Substitutions in a nanobody designed against ribosomal protein bS20

A helical surface crowded with lysine and arginine poses a particular chemical problem. These side chains are long and flexible, with charged, well-hydrated tips on hydrocarbon stems, and a binder must repay the cost of ordering them and displacing their water. The target here, small ribosomal subunit protein bS20 from Verrucomicrobiota, presents such a surface to a 122-residue nanobody (VHH). Nothing is measured: all structures and effects on binding are a model's predictions.

Target sequence: MPNIKSAKRRMRSDEVKQTRNRGVKSSLKTAERRLDDAIKDGKKETTVAALKDVNSSYDRAVKQGVVNASKASRKKSRLAKRVNAAV

Starting nanobody: QVQLVETGGGLVQPGGSLRLSCTASGYTSNIDASNWVRQAPGKGLEWLSGIEEDDGYIYYVDSVKGRFTISRDNAKNTLYLQMNSLQPDDTAVYFCARGSLWDFDPDDLDYWGQGTQVTVSS

Residues are numbered sequentially along each chain, not by an antibody scheme, and belong to the binder unless marked as the target's. Each step modifies the parent sequence, meaning the best design so far, and is compared with it.

1. L101N replaces a CDR3 leucine whose contacts are unknown, because the starting design cannot be placed reliably on the target. The variant is predicted to show weaker binding than the parent sequence. It also lacks a reliable placement, so no contact explains the decline. The substitution is dropped.

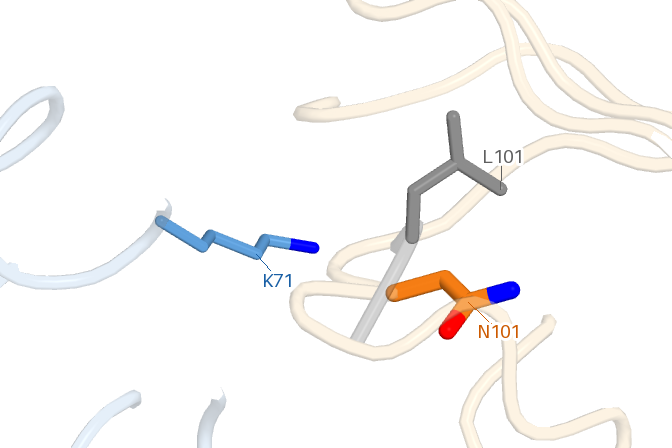
L101N near target K71, with the old side chain in gray, the new one in orange and the target residue in blue. These views use one predicted model apiece and draw its polar contacts as dashes; a bond that most other predictions lack is treated as absent in the text.

2. D107W exchanges a CDR3 aspartate, likewise without assignable contacts, for a large aromatic residue. No effect on affinity is expected. The binding mode remains undefined, and the starting design remains the parent sequence.

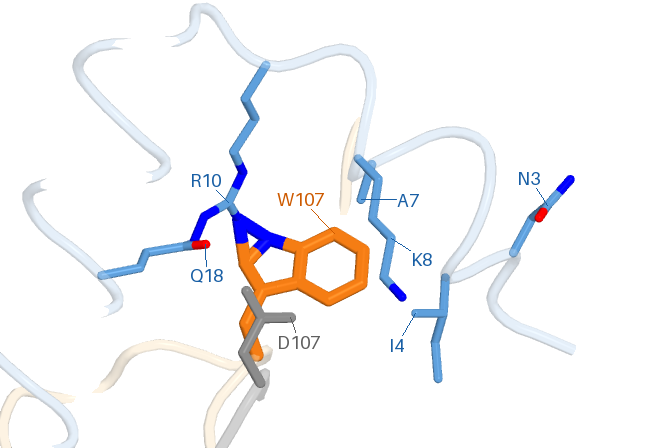
D107W with target N3, I4, A7, K8, R10 and Q18.

3. S100F puts a phenyl ring in place of a small polar CDR3 side chain with no established partner. Predicted affinity goes up. The complex now has a credible geometry, in which F100 lies against target K29. The ring probably covers the hydrocarbon stem of that lysine, which serine is too short and polar to do. S100F is carried forward.

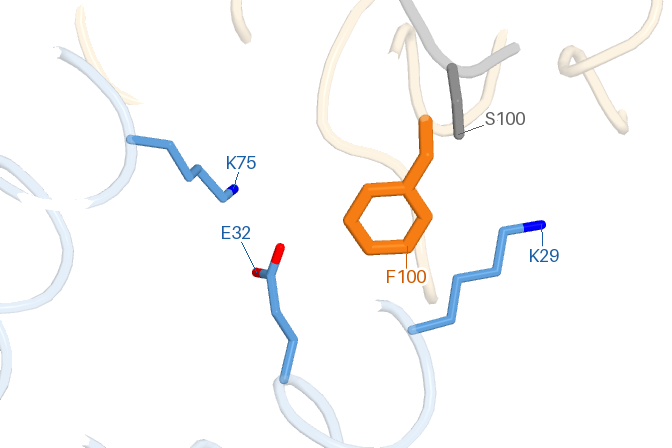
S100F with target K29, E32 and K75.

4. W102M/D103Q alters adjacent CDR3 residues. W102 nestles among target K25, L28, K29, Y58 and V67 and shares a main-chain hydrogen bond with target N68, which D103 also touches. Once both substitutions are made, the binder is predicted to hold the target far more loosely. No dependable binding mode remains. Methionine may fill the indole's site poorly, but its effect cannot be separated from the loss of the neighboring charge. Neither substitution is kept.

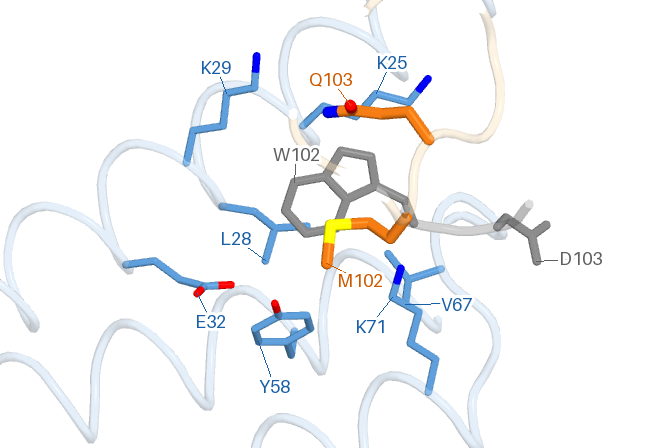
W102M/D103Q with target K25, L28, K29, E32, Y58, V67 and K71.

5. W102R changes only the tryptophan, which rests on target L28, Y58, V67 and the adjacent lysines. As modelled, the variant looks like a worse binder than the parent sequence. Its position on the target is uncertain. Arginine likely lacks the broad nonpolar face this patch suits, and it would bring positive charge near target K25 and K29. W102 stays.

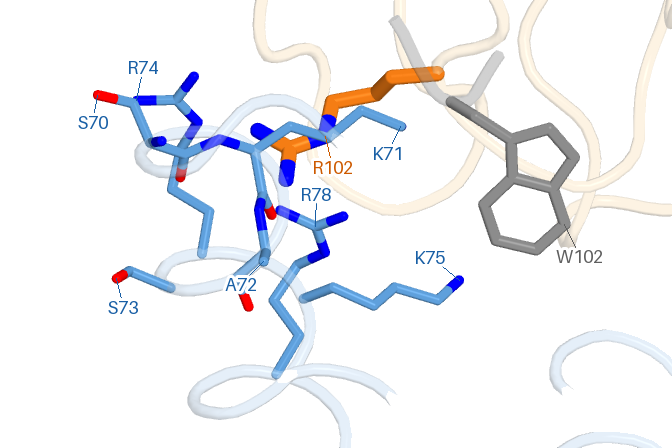
W102R superimposed on the parent's pose, with target S70, K71, A72, S73, R74, K75 and R78.

6. Y57R replaces a CDR2 tyrosine that leans on target R74. Weaker binding than that of the parent sequence is expected. The model no longer settles on a complex. An aromatic ring can lie favorably against arginine, whereas a second arginine plausibly introduces repulsion. Y57 is retained.

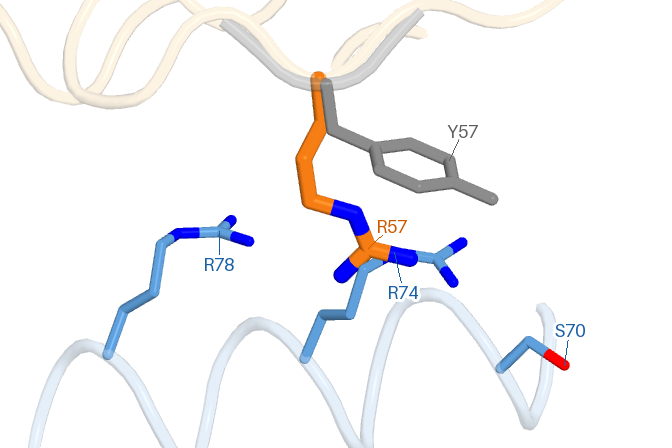
Y57R superimposed on the parent's pose, with target S70, R74 and R78.

7. F100D substitutes a carboxylate for the ring that contacts target K29. The predicted effect on affinity is detrimental. No trustworthy contacts can be assigned. Although an acid might seem a natural partner for lysine, both aspartate and serine fall short of phenylalanine, suggesting that nonpolar surface matters more here than charge pairing. F100 stays.

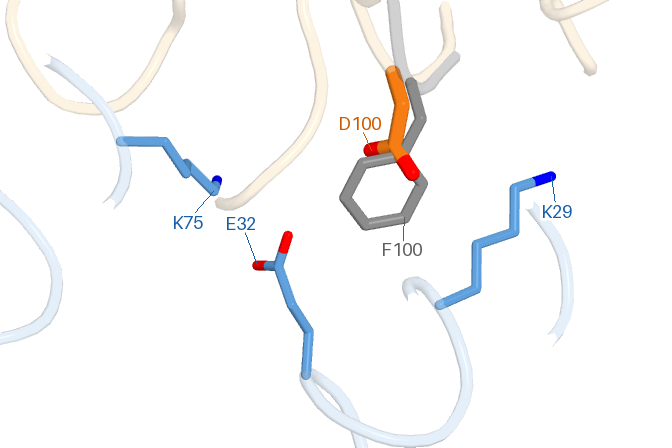
F100D superimposed on the parent's pose, with target K29, E32 and K75.

8. E52R/Y57N changes two CDR2 residues: E52 forms a salt bridge with target K71, and Y57 lies against target R74. Computed affinity goes down. The variant has no well-defined placement. Charge reversal beside the lysine and removal of the ring could each contribute, and this step does not distinguish them. The pair is discarded.

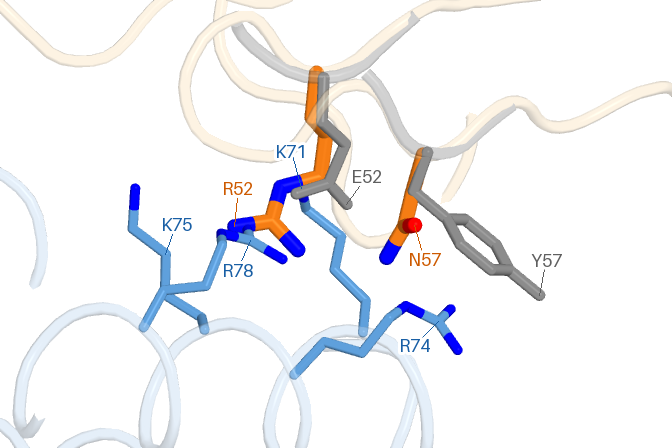
E52R/Y57N superimposed on the parent's pose, with target K71, R74, K75 and R78.

9. E52W trades the glutamate paired with target K71 for a bulky, neutral indole. With this substitution in place, the binder is predicted to hold the target more loosely. Its orientation is unresolved. Tryptophan can associate with cations, but here it apparently cannot stand in for a salt bridge. E52 is kept.

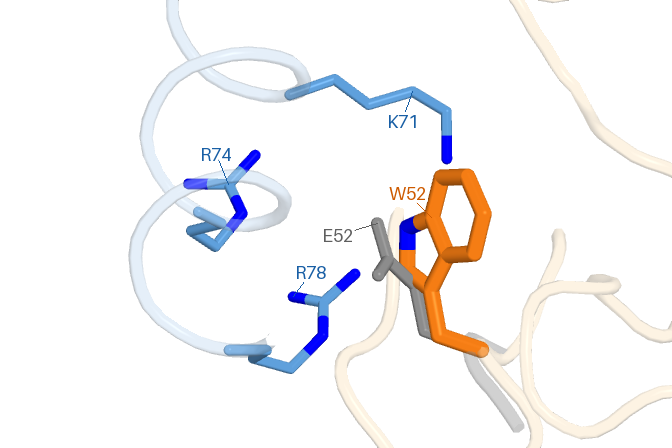
E52W superimposed on the parent's pose, with target K71, R74 and R78.

10. E52Q/L101Q modifies two partners of target K71, which E52 engages by charge and L101 through a backbone hydrogen bond. As modelled, the variant looks like a poorer binder than the parent sequence. No convincing complex emerges. Glutamine preserves the shape of glutamate without its charge, so an electrostatic loss is plausible, although L101Q may share responsibility. The parent sequence is unchanged.

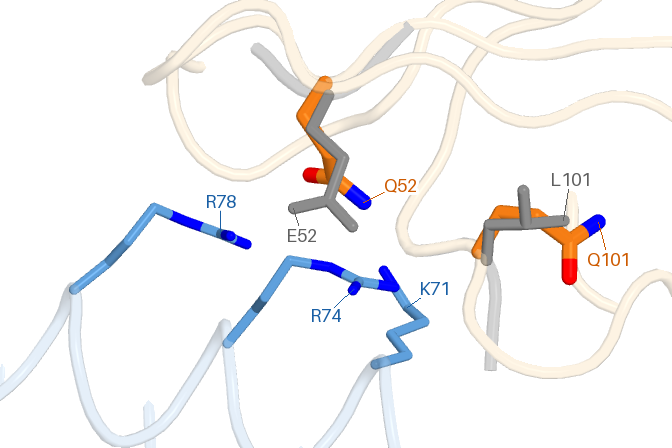
E52Q/L101Q superimposed on the parent's pose, with target K71, R74 and R78.

11. E52A cuts the side chain that pairs with target K71 back to a methyl group. The variant is predicted to show much weaker binding than the parent sequence. It cannot be positioned with confidence. Each variant lacking this carboxylate fares worse, which points to a need for negative charge, though the contacts do not explain why alanine costs the most. E52 remains.

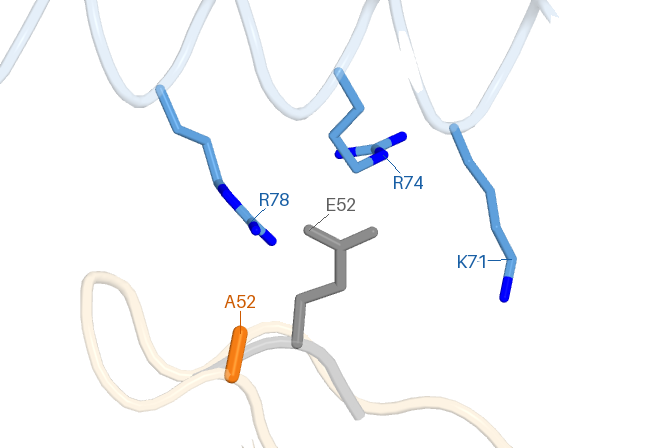
E52A with target K71, R74 and R78.

12. D55Q replaces a CDR2 aspartate that both rests against target R78 and forms a salt bridge with it. The computed effect on affinity is strongly detrimental. The binding geometry becomes uncertain. A longer, neutral amide can still accept hydrogen bonds, but probably cannot replace the attraction between carboxylate and guanidinium. The substitution is rejected.

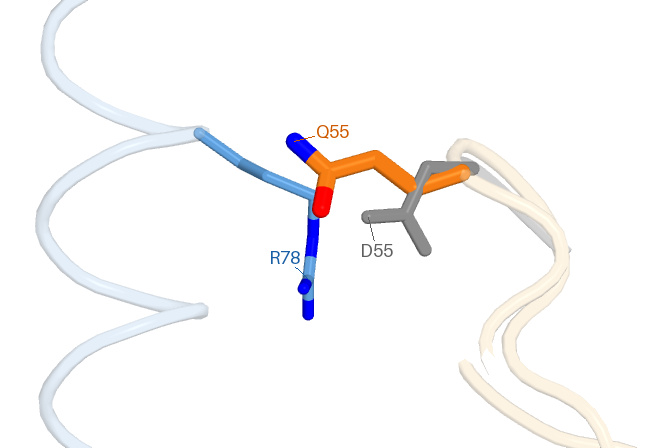
D55Q superimposed on the parent's pose, with target R78.

13. D55G removes the same side chain, the partner of target R78, altogether. Predicted affinity falls sharply. Again no reliable complex is found. Glycine may also loosen the loop, but the similar result with glutamine suggests the missing aspartate charge as the common cause. D55 is retained.

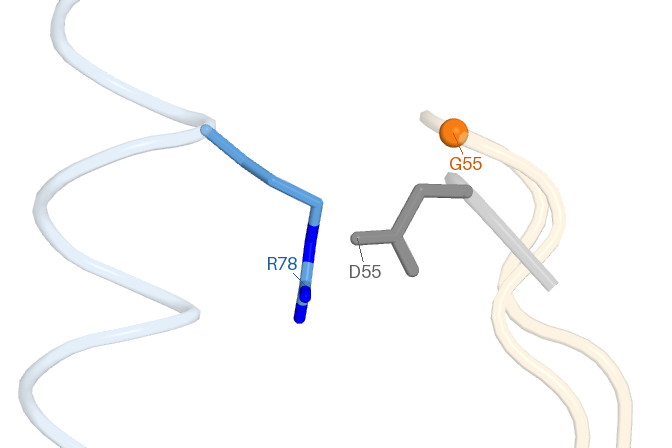
D55G with target R78.

14. N30Y enlarges a CDR1 residue that only grazes target R33. Once tyrosine is introduced, the binder is predicted to bind far more tightly. Y30 lies against target E32, R33 and D36, hydrogen-bonds to target E32 and K75, and makes a backbone hydrogen bond to target R33. The whole nanobody also shifts. Binder S29 now meets target R33, and binder D32 moves its salt bridge from target K71 to target K75 while approaching the like-charged target E32. The main-chain bond from W102 and the contact from D103, both to target N68, are lost. The gain likely reflects a ring that offers packing and hydrogen bonding together, perhaps helped by the rearrangement. N30Y joins S100F in the parent sequence.

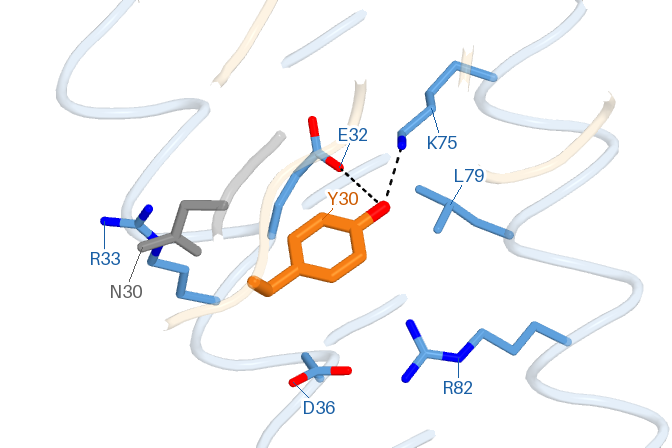
N30Y with target E32, R33, D36, K75, L79 and R82.

15. I58T places a smaller, more polar residue at a CDR2 position with no persistent target contact. The modelled variant looks neither better nor worse as a binder than the parent sequence. Threonine makes no lasting contact either, which probably accounts for the indifference. I58 stays.

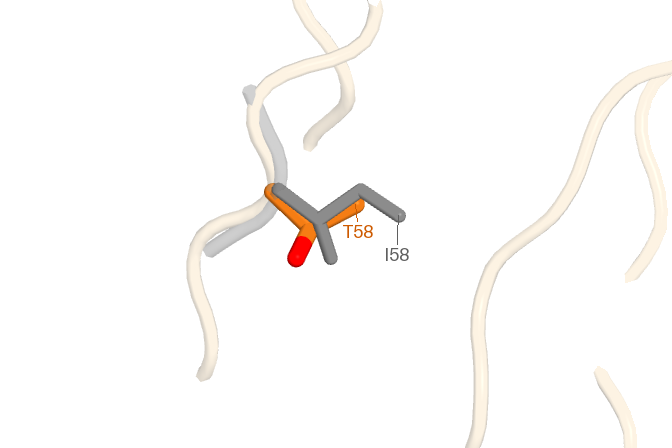
I58T, with no target residue near enough to be drawn.

16. Y30V puts a short, branched side chain in place of the tyrosine that engages target E32, R33, D36 and K75. Much weaker binding than that of the parent sequence is expected. The model loses its defined binding mode. Valine has neither the reach nor the hydroxyl of tyrosine, so hydrophobicity alone seems insufficient here. Y30 is kept.

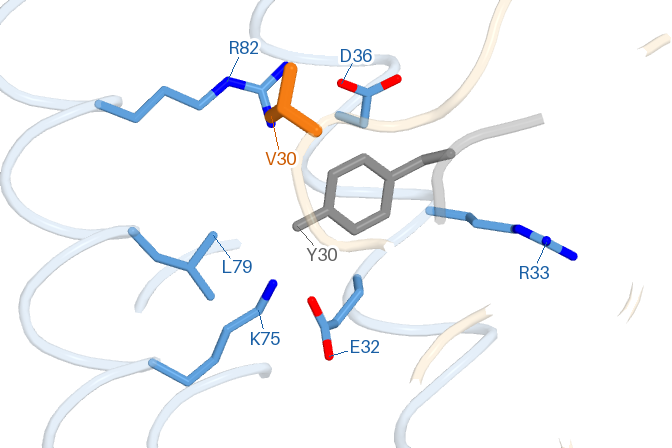
Y30V superimposed on the parent's pose, with target E32, R33, D36, K75, L79 and R82.

17. S29R/L101N combines a change in CDR1, where S29 touches target R33, with one in CDR3, where L101 makes a backbone hydrogen bond to target K71. The predicted effect on affinity is beneficial. R29 lies against target R33 despite their like charges, and N101 hydrogen-bonds to target K71. Either the longer side chain's packing or the polar contact could be responsible, and neither is isolated here. L101N alone is predicted to be unfavorable in step 1, so its effect may depend on context, or S29R may outweigh it. Both substitutions are carried forward.

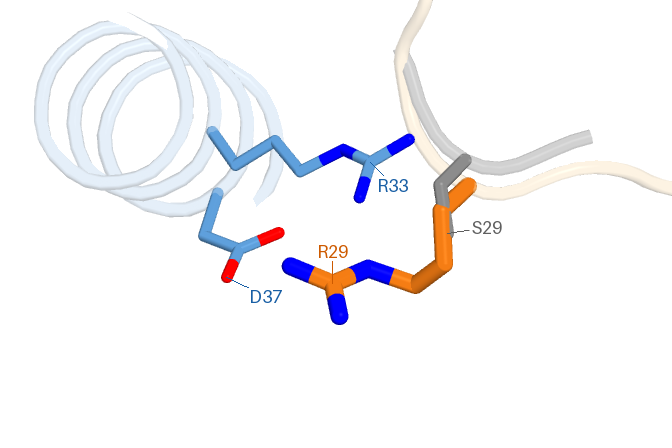
S29R with target R33 and D37.

18. I58T is applied to the new parent sequence, in which I58 still has no stable partner on the target. Computed affinity stays level. T58 gains no contact, consistent with a position outside the interface. A salt bridge between D55 and target R74 disappears without evident cost. The substitution is not kept.

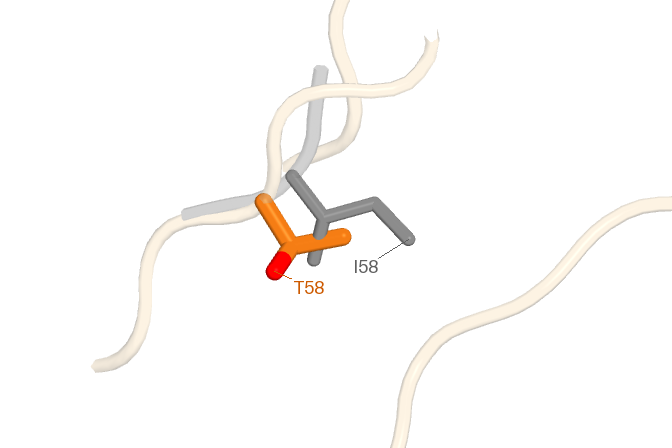
I58T in the later parent sequence, with no target residue within drawing range.

19. Y27F removes the hydroxyl from a CDR1 tyrosine that does not consistently touch the target. With phenylalanine in place, the binder is predicted to bind as before. F27 also makes no lasting contact, but its neighbors adjust. Y30 gives up its hydrogen bond to target E32 and its packing against target E32 and R33, and instead hydrogen-bonds to target R78 and rests on target R82. R29 approaches the like-charged target K40. These exchanges may roughly cancel, and Y27 is retained.

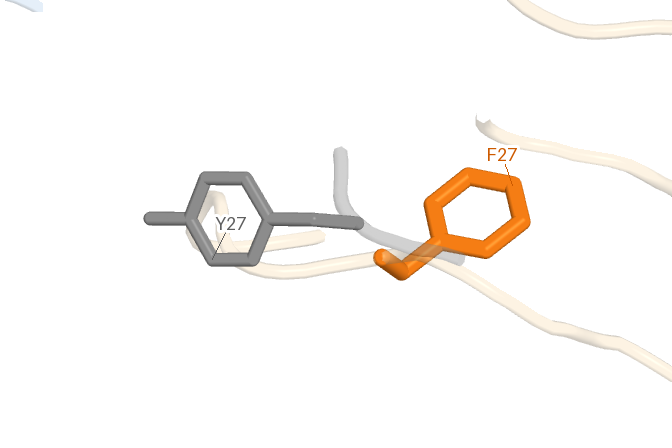
Y27F, with the parent binder superimposed on the variant's pose and no target residue near enough to be drawn.

The best design overall is S29R/N30Y/S100F/L101N. It is predicted to bind far better than the starting nanobody, and its interface is modelled with moderate confidence.

Final nanobody: QVQLVETGGGLVQPGGSLRLSCTASGYTRYIDASNWVRQAPGKGLEWLSGIEEDDGYIYYVDSVKGRFTISRDNAKNTLYLQMNSLQPDDTAVYFCARGFNWDFDPDDLDYWGQGTQVTVSS

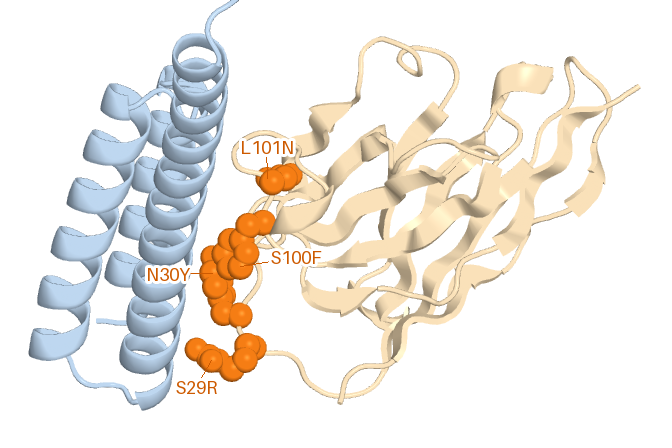
The whole final complex, with the target in pale blue, the binder in pale orange and the side chains that differ from the start as orange spheres.

The predictions favor a binder that combines acids at the target's charged tips with aromatic rings along its side-chain stems and nonpolar patches. In CDR2 they favor carboxylates at E52, paired in the final model with target K71 and R74, and at D55, paired with target R74 and R78. Other acids extend this pattern but are not tested individually: D32 and D54 meet target K75; D103, D105 and D108 meet target K25; and D110 meets target K29 and R33.

The favored rings are Y30 beside target E32, R33, D36 and K75; Y57 on target R74; F100 on target K29 and E32; and W102 in the patch around target L28, Y58 and V67. R29 and N101 are supported only as a pair, while positions 27 and 58 tolerate the modest changes tried. The predictions disfavor removing the charge at 52 or 55, putting arginine at 57 or 102, and placing small side chains at 30 or 100, even an acidic one at 100 that would face a lysine.